A tyrosine followed by two prolines, all three in one loop, formed the most distinctive feature of this site on a bacterial YdhG-like domain-containing protein. The binder was a nanobody, numbered here sequentially along its chain.

Target: MTELLATLDHPHKAGIERLRALILGLDRRITEAIKWNAPSFRLDDHFATFRLYPPKNIQLILHTGATAKSNTRAFAIDDPEGLLAWPASDRCVLTLASAEELASHEAAVLGIVRQWIAQL

Starting nanobody: QVQLQESGGGLVQAGGSLRLSCVASGRTESIDLNVWFRQAPGKERKFVAAIEEKETYYAESVKGRFTISRDNAKNTVHLQMNSLKPEDTAVYYCHSLDVDFYDGYWGKGTQVTVSS

Folding the sequences together gives this model.
């Protein structure tokens, strides 16, 4: 993990590192691993994975695991700032344009991730 | 299902050029992002270049030397590599995915070796 981040050539690297730190701080049980050549976070299974490419912004995919689940759950996430896009009922993409935007929306971002974790 | 096949690797002297190709076959209509990665021995796989529709992106280490392009008629993505350096030596991988999916498709890789 640290070597991947240390060698990462991404214009929003600082924002990615900050968001990683914020997520790890939410719960001591959260562990991290590399998935799809990107930082990914686990409780029982993977629930959040960075999408690093194309390297134009900061994107975090919230999902239900590395393997397909047979039961599609409806997630109910309060997103008053409109940070999420929903390609599926159990998968969303959190997008931030920059580290500056992350800093401006830190509480909202953490609130989204907490709600996601609570509904896993 | 999508299958990716890289070609065009080989041995070249420093300062030389190579052109890599990645041909996609199968159900390619949902692919909107194509990426080249490279992996030197004992290192993590590193981003080289990406193309999404009309937008291109490059790692700082290759800007001005490498050019990514797409031939939609042939479902082929190219990486033109000019002014090659020994540090460009790696296995180069083609990668394709839909932006909203966390699963993607990888080629088997093609070796590029740049001698000094």
């Amino acid at each position: 993990m640290t070597e991947l981040l240390a060698t990462l050539d991404h214009p929003h690297k600082a924002g990615i590192e900050r968001l990683r730190a914020l997520i790890l701080g939410l719960d001591r049980r959260i562990t991290e691993a590399i998935k799809w050549n990107a930082p990914s976070f686990r409780l029982d299974d993977h629930f959040a994975t960075f999408r690093l490419y194309p390297p134009k912004n900061i994107q975090l995919i919230l999902h239900t695991g590395a393997t397909a689940k047979s039961n599609t759950r409806a997630f109910a996430i309060d997103d008053p700032e409109g940070l999420l896009a929903w390609p599926a009922s159990d998968r969303c993409v959190l997008t931030l344009a920059s580290a500056e935007e992350l800093a401006s929306h830190e509480a909202a971002v953490l609130g989204i991730v907490r709600q996601w974790i609570a509904q896993l | 299902q999508v299958q990716l096949q890289e070609s065009g690797g080989g041995l070249v002297q420093a300062g030389g050029s190579l052109r890599l190709s990645c041909v996609a076959s199968g159900r390619t209509e949902s692919i909107d992002l194509n990426v080249w990665f490279r992996q030197a021995p004992g290192k993590e796989r590193k981003f080289v270049a990406a193309i999404e529709e009309k937008e291109t992106y490059y790692a700082e280490s290759v800007k001005g030397r490498f050019t990514i392009s797409r031939d939609n008629a042939k479902n082929t993505v190219h990486l033109q590599m000019n002014s090659l350096k020994p540090e460009d030596t790696a296995v180069y991988y083609c990668h394709s995915l839909d932006v909203d999916f966390y699963d993607g498709y990888w080629g088997k890789g093609t070796q590029v070796t740049v001698s000094s």

All structures and effects on binding came from computer prediction, not laboratory measurement. Each round mutated the parent, meaning the best binder so far, which stayed in place unless a replacement is noted.

## Round 1: Tyr57Trp + Ala59Phe

In CDR2, Tyr57 lay against the target's Pro54, Pro55 and Lys56, while Ala59 grazed target Asp9. Computationally, the double mutant bound comparably to the parent. Trp57 kept the same partners, suggesting that another aromatic could serve. Phe59 reached Asp9, but binder Tyr102 lost its packing with target Trp36.

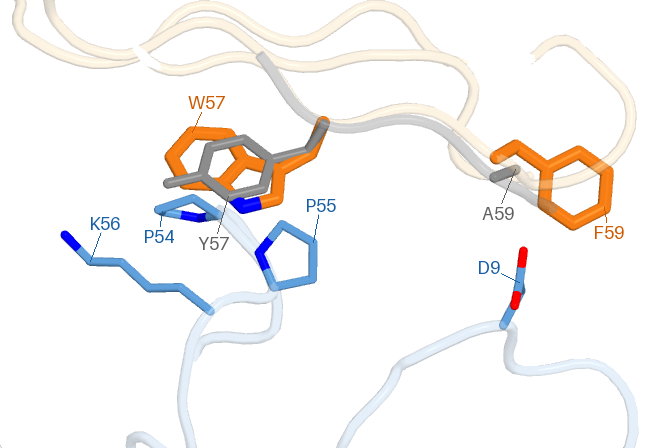
Tyr57Trp + Ala59Phe beside target Asp9, Pro54, Pro55 and Lys56, with old side chains gray, new ones orange and target residues blue. The close-ups each come from a single predicted structure, whose polar contacts are dashed; some don't hold up in repeat predictions, and the text doesn't count them.

## Round 2: Val99Leu

Val99, in CDR3, had no lasting target contact. The predicted call was no appreciable change in binding. Leucine reached target Arg51, but that contact apparently added little.

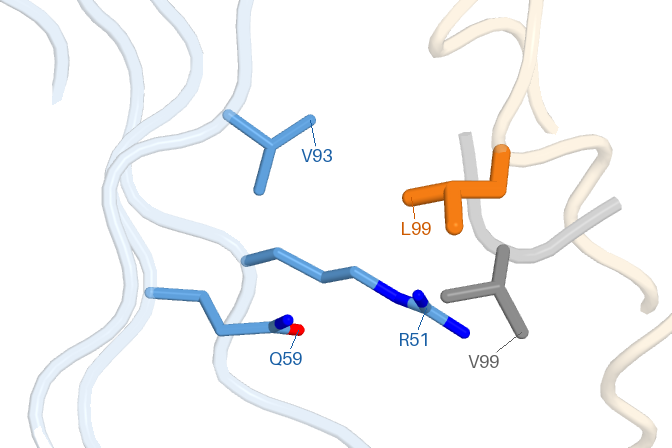
Val99Leu with target Arg51, Gln59 and Val93.

## Round 3: Leu33Glu + Asp100Thr

Leu33, in CDR1, rested on target Tyr53 and Pro54, and CDR3's Asp100 brushed target Pro87 and Arg91. I'd call the pair neutral for predicted binding. Glu33 kept Pro54 and formed a salt bridge with target Arg51, while Thr100 made a backbone hydrogen bond with Arg91. The cost of stripping water from polar groups may have offset these gains.

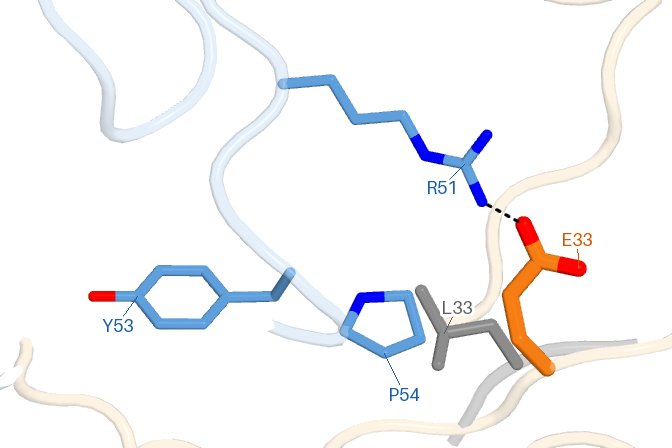
Leu33Glu with target Arg51, Tyr53 and Pro54.

## Round 4: Tyr57Leu

Tyr57 covered the target's Pro54, Pro55 and Lys56. The modelled effect of leucine was strongly unfavorable, and no reliable complex emerged. Aromatic faces stack well on proline rings, which a branched aliphatic chain probably could not imitate.

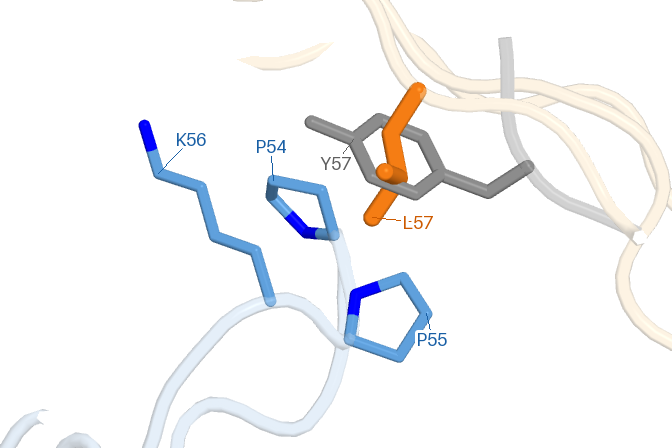
Tyr57Leu with target Pro54, Pro55 and Lys56.

## Round 5: Val35Asp

Val35, in CDR1, only skimmed target Tyr53. Computationally, the mutant bound less well than the parent, and its placement was uncertain. A charge buried beside that ring may have been costly.

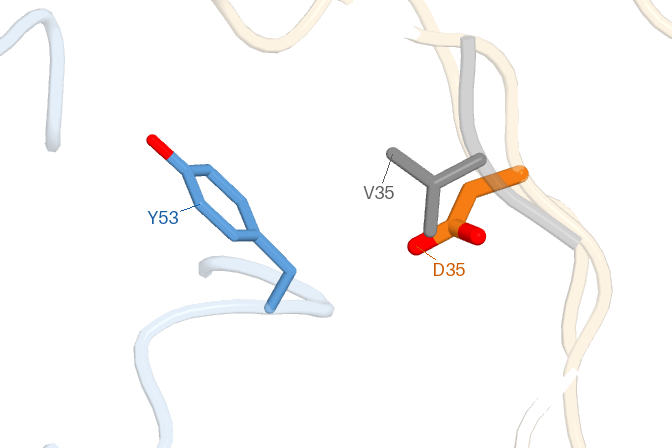
Val35Asp with target Tyr53.

## Round 6: Tyr57Ala

This mutation removed the ring lying over target Pro54, Pro55 and Lys56. The prediction was greatly reduced binding, with no dependable pose. Since leucine had also fared badly and tryptophan was tolerated, the position appeared to need an aromatic.

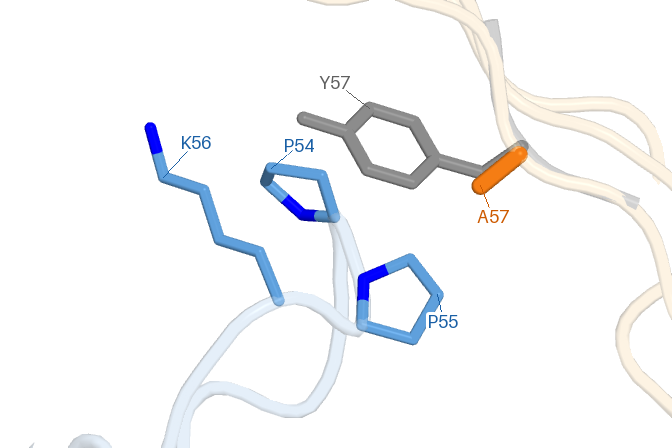
Tyr57Ala laid onto the earlier design's pose, with target Pro54, Pro55 and Lys56.

## Round 7: Tyr102Arg

Tyr102, in CDR3, touched target Trp36 and Arg91 and made a backbone hydrogen bond with Trp36. I'd call arginine neutral for modelled binding. It gained a salt bridge to target Asp90, and binder Phe101 met target Val93. Losing Trp36 and bringing positive charge near Arg91 plausibly cancelled the benefit.

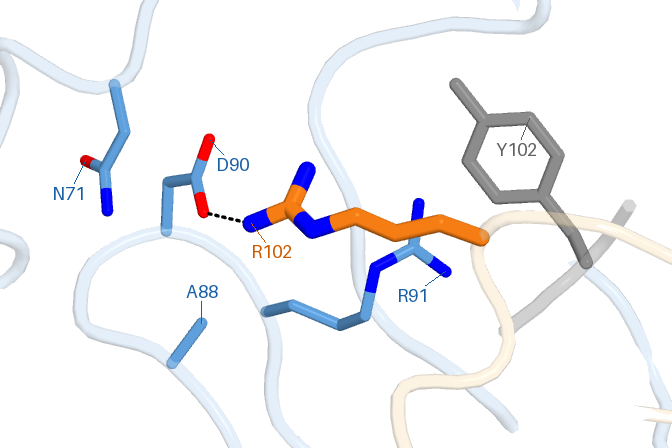
Tyr102Arg, with the old binder laid onto the new pose, near target Asp90 and Arg91.

## Round 8: Leu33Val

Leu33 sat against target Tyr53 and Pro54. The computed effect of valine was strongly favorable, and this design became the parent. Val33 touched only Pro54, but binder Asp32 now formed a salt bridge with target Arg51, and binder Leu97 met Tyr53. The shorter side chain probably let its neighbors settle against the target.

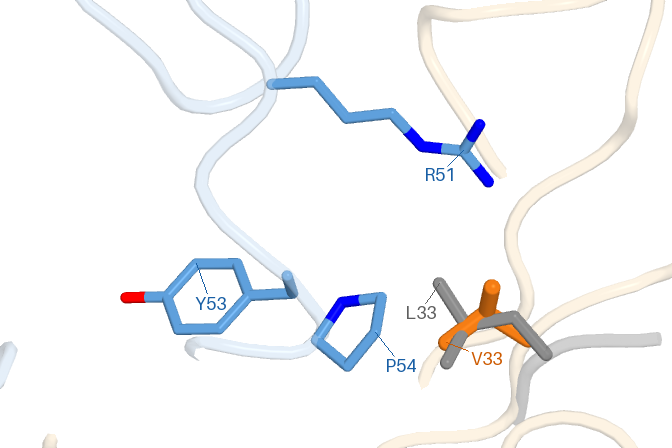
Leu33Val with target Arg51, Tyr53 and Pro54.

## Round 9: Val99Gln

In the new parent, Val99 brushed target Arg91. Computationally, the glutamine variant bound about as well. Gln99 found no stable partner, again suggesting that this side chain mattered little.

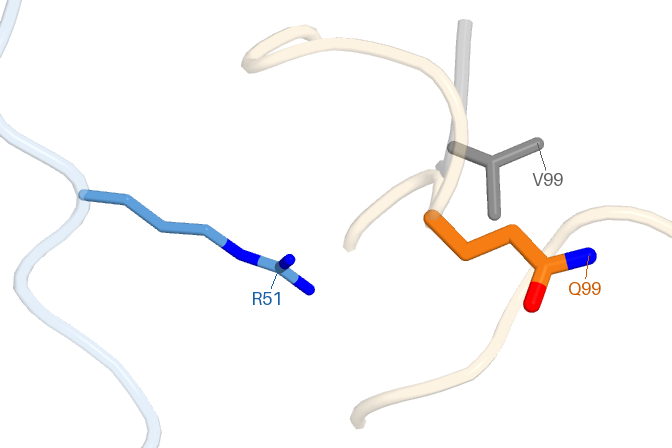
Val99Gln with target Arg51.

## Round 10: Tyr102Gln

Tyr102 leaned on target Trp36 and Arg91. The predicted call was reduced binding. Gln102 kept Trp36 and made a backbone hydrogen bond with it, but left Arg91, and binder Trp106 lost target Asn37. Glutamine probably covered less surface, without a salt bridge like arginine's to compensate.

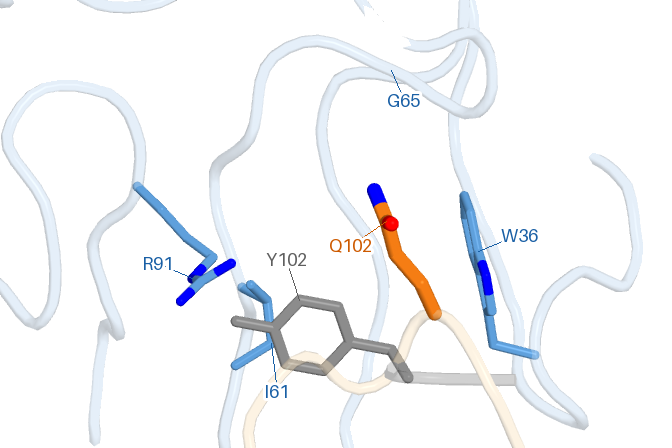
Tyr102Gln with target Trp36, Ile61 and Arg91.

## Round 11: Ala50Leu + Leu97Gln + Tyr102Ile

Ala50 in CDR2 touched target Pro54, Leu97 in CDR3 touched target Tyr53, and Tyr102 met target Trp36 and Arg91. I'd call the combination a loser for predicted binding. Leu50 contacted Tyr53 and Pro54, Gln97 hydrogen-bonded to the Tyr53 backbone, and Ile102 added target His63 and Ala66. However, binder Val33, Phe47 and Glu52 lost proline contacts. Crowding by Leu50 was one possible cause, though no mutation was isolated.

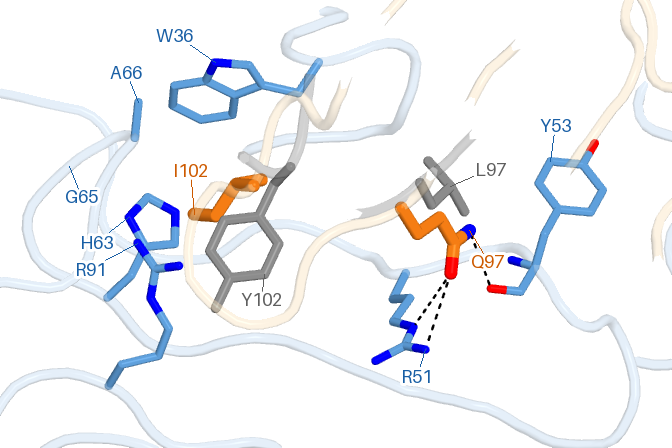
Tyr102Ile and Leu97Gln with target Trp36, Tyr53, His63, Ala66 and Arg91.

## Round 12: Glu52Gln + Tyr102Ile

Glu52, in CDR2, touched target Pro54 and formed a salt bridge with target Lys56, while Tyr102 lay on target Trp36 and Arg91. Together the mutations had essentially no modelled effect. Gln52 kept Pro54 without the salt bridge, and Ile102 met target Trp36, Thr49, Arg51 and Ile61. Either both changes were mild or they offset each other.

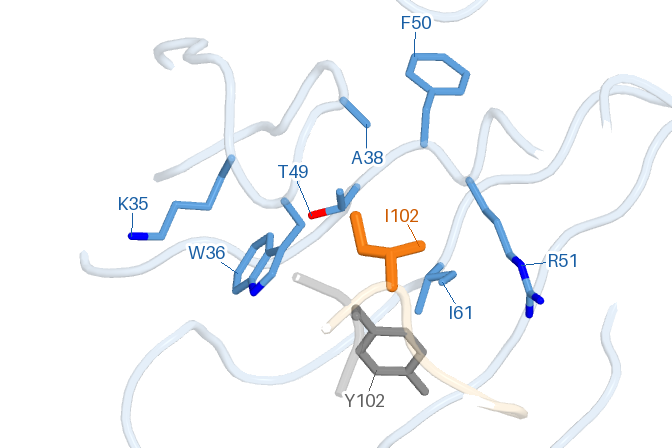
Tyr102Ile with target Trp36, Thr49, Arg51 and Ile61.

## Round 13: Val33Thr + Ala50Leu + Asp103Ser

Val33 and Ala50 both contacted target Pro54, and CDR3's Asp103 grazed target Trp36. Computationally, this binder bound far less well than the parent. With no trustworthy pose, contacts could not explain why. Both designs containing Leu50 had lost ground, which made it a suspect without proving it responsible.

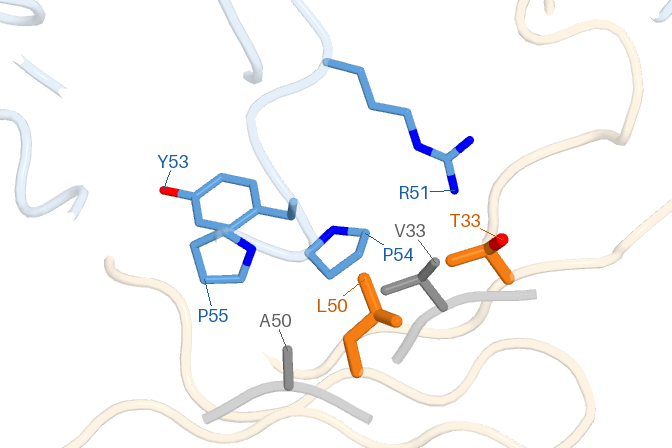
Ala50Leu and Val33Thr with target Arg51, Tyr53, Pro54 and Pro55.

## Round 14: Val99Lys + Phe101Tyr + Tyr102Leu

Along CDR3, Val99 brushed target Arg91, Phe101 had no lasting partner, and Tyr102 touched target Trp36 and Arg91. The prediction was enhanced binding, and the triple mutant became the parent. Leu102 nestled among target Trp36, Thr49, Ile61 and His63, a patch suited to a hydrophobic side chain. Tyr101 took over Arg91, while Lys99 and binder Asp98 made backbone hydrogen bonds with target Arg51. The loop seemed better seated, but no single mutation could be credited.

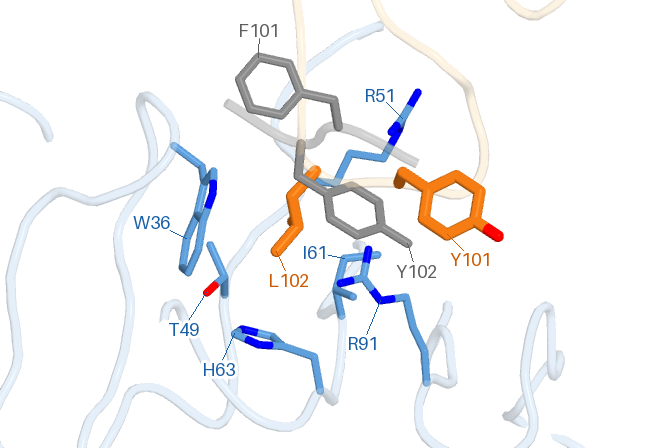
Tyr102Leu and Phe101Tyr with target Trp36, Thr49, Ile61, His63 and Arg91.

## Round 15: Glu52Gln + Tyr101His

Glu52 contacted target Pro54 and paired with target Lys56, while Tyr101 rested on target Arg91. I'd call this pair a winner for predicted binding, and it became the parent. Gln52 kept only Pro54, and His101 replaced Lys99 as a backbone hydrogen-bond partner of target Arg51. Binder Leu97 also reached Arg51, and binder Asp100 engaged target Arg91 and Val93. A closer CDR3 fit may have helped, although the two mutations were not separated.

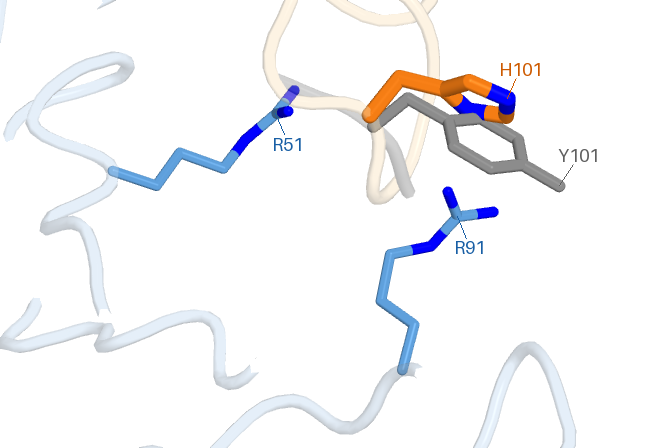
Tyr101His with target Arg51 and Arg91.

## Round 16: Asp98Gln

Asp98, in CDR3, made a backbone hydrogen bond with target Arg51. Glutamine had no clear computed effect. The bond persisted, as expected if it relied on the binder's main chain.

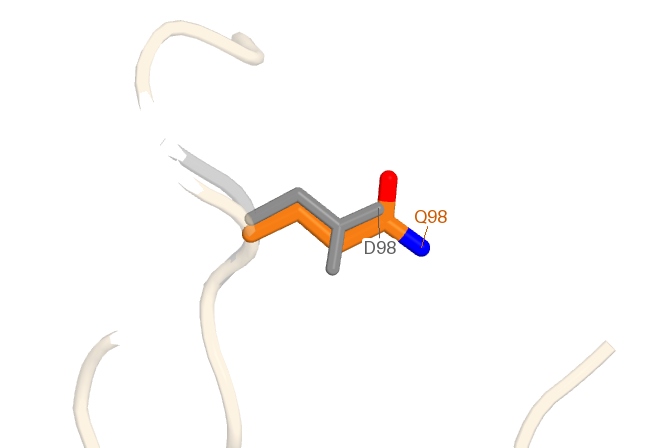
Asp98Gln, with no target residue close enough to be drawn.

## Round 17: Asp32Gln

Asp32, in CDR1, formed a salt bridge with target Arg51. Computationally, the mutant bound less well than the parent. Gln32 had no stable partner, binder Leu97 lost Arg51, and binder Asp100 lost target Val93. The negative charge had probably both attracted the arginine and positioned it for CDR3.

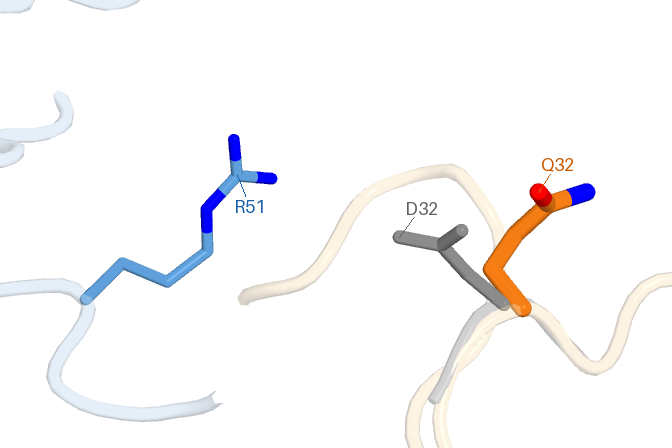
Asp32Gln with target Arg51.

## Round 18: Asp98Leu + Leu102Ile + Asp103Thr

Asp98 and Asp103 hydrogen-bonded with target Arg51 and Trp36, respectively, and Leu102 occupied the patch beside Trp36. The predicted call was reduced binding. Leu98 and Thr103 lost their bonds, and Ile102 traded target Thr49 for Arg91. Binder His101 gained contacts, but Leu97 and Asp100 shed some, suggesting a shifted loop that could not be blamed on one mutation.

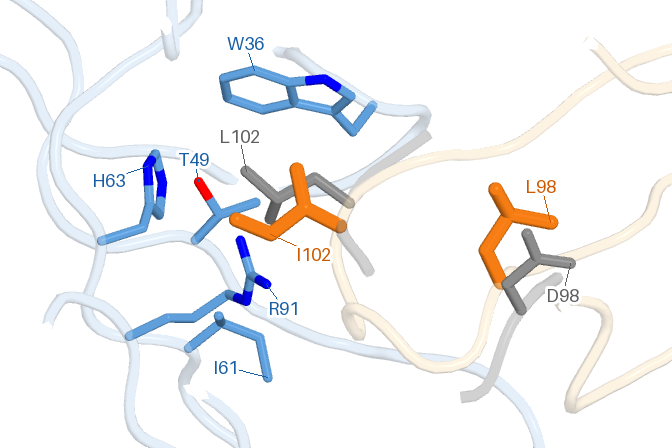
Leu102Ile and Asp98Leu with target Trp36, Thr49, Ile61, His63 and Arg91.

## What the target wanted

The best design came from round 15 and carried Leu33Val + Glu52Gln + Val99Lys + Phe101His + Tyr102Leu. It was predicted to bind far better than the start, with a confidently modelled interface.

Final nanobody: QVQLQESGGGLVQAGGSLRLSCVASGRTESIDVNVWFRQAPGKERKFVAAIQEKETYYAESVKGRFTISRDNAKNTVHLQMNSLKPEDTAVYYCHSLDKDHLDGYWGKGTQVTVSS

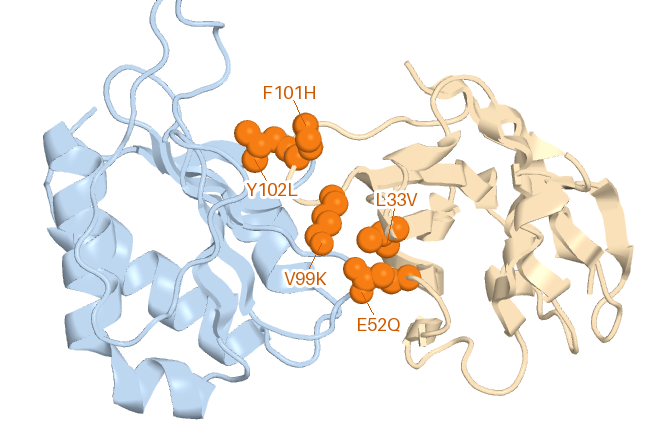
The final complex, with the target pale blue, the binder pale orange and side chains that differ from the start as orange spheres.

The predictions favored aromatic cover for the target's Tyr53–Lys56 loop, supplied by binder Tyr57 and framework Phe37 and Phe47, with compact Val33 beside target Pro54. They favored a negative charge at binder position 32 for target Arg51, supported by Leu97 packing and backbone hydrogen bonds involving Asp98 and His101. At the target's Trp36 patch, the preferred design placed hydrophobic Leu102 next to hydrogen-bonding Asp103, though their separate contributions remained uncertain. Binder position 99 tolerated varied side chains.

The predictions argued against leucine or alanine at binder position 57, aspartate at 35, glutamine at 32 or 102 and, more tentatively, extra bulk at 50.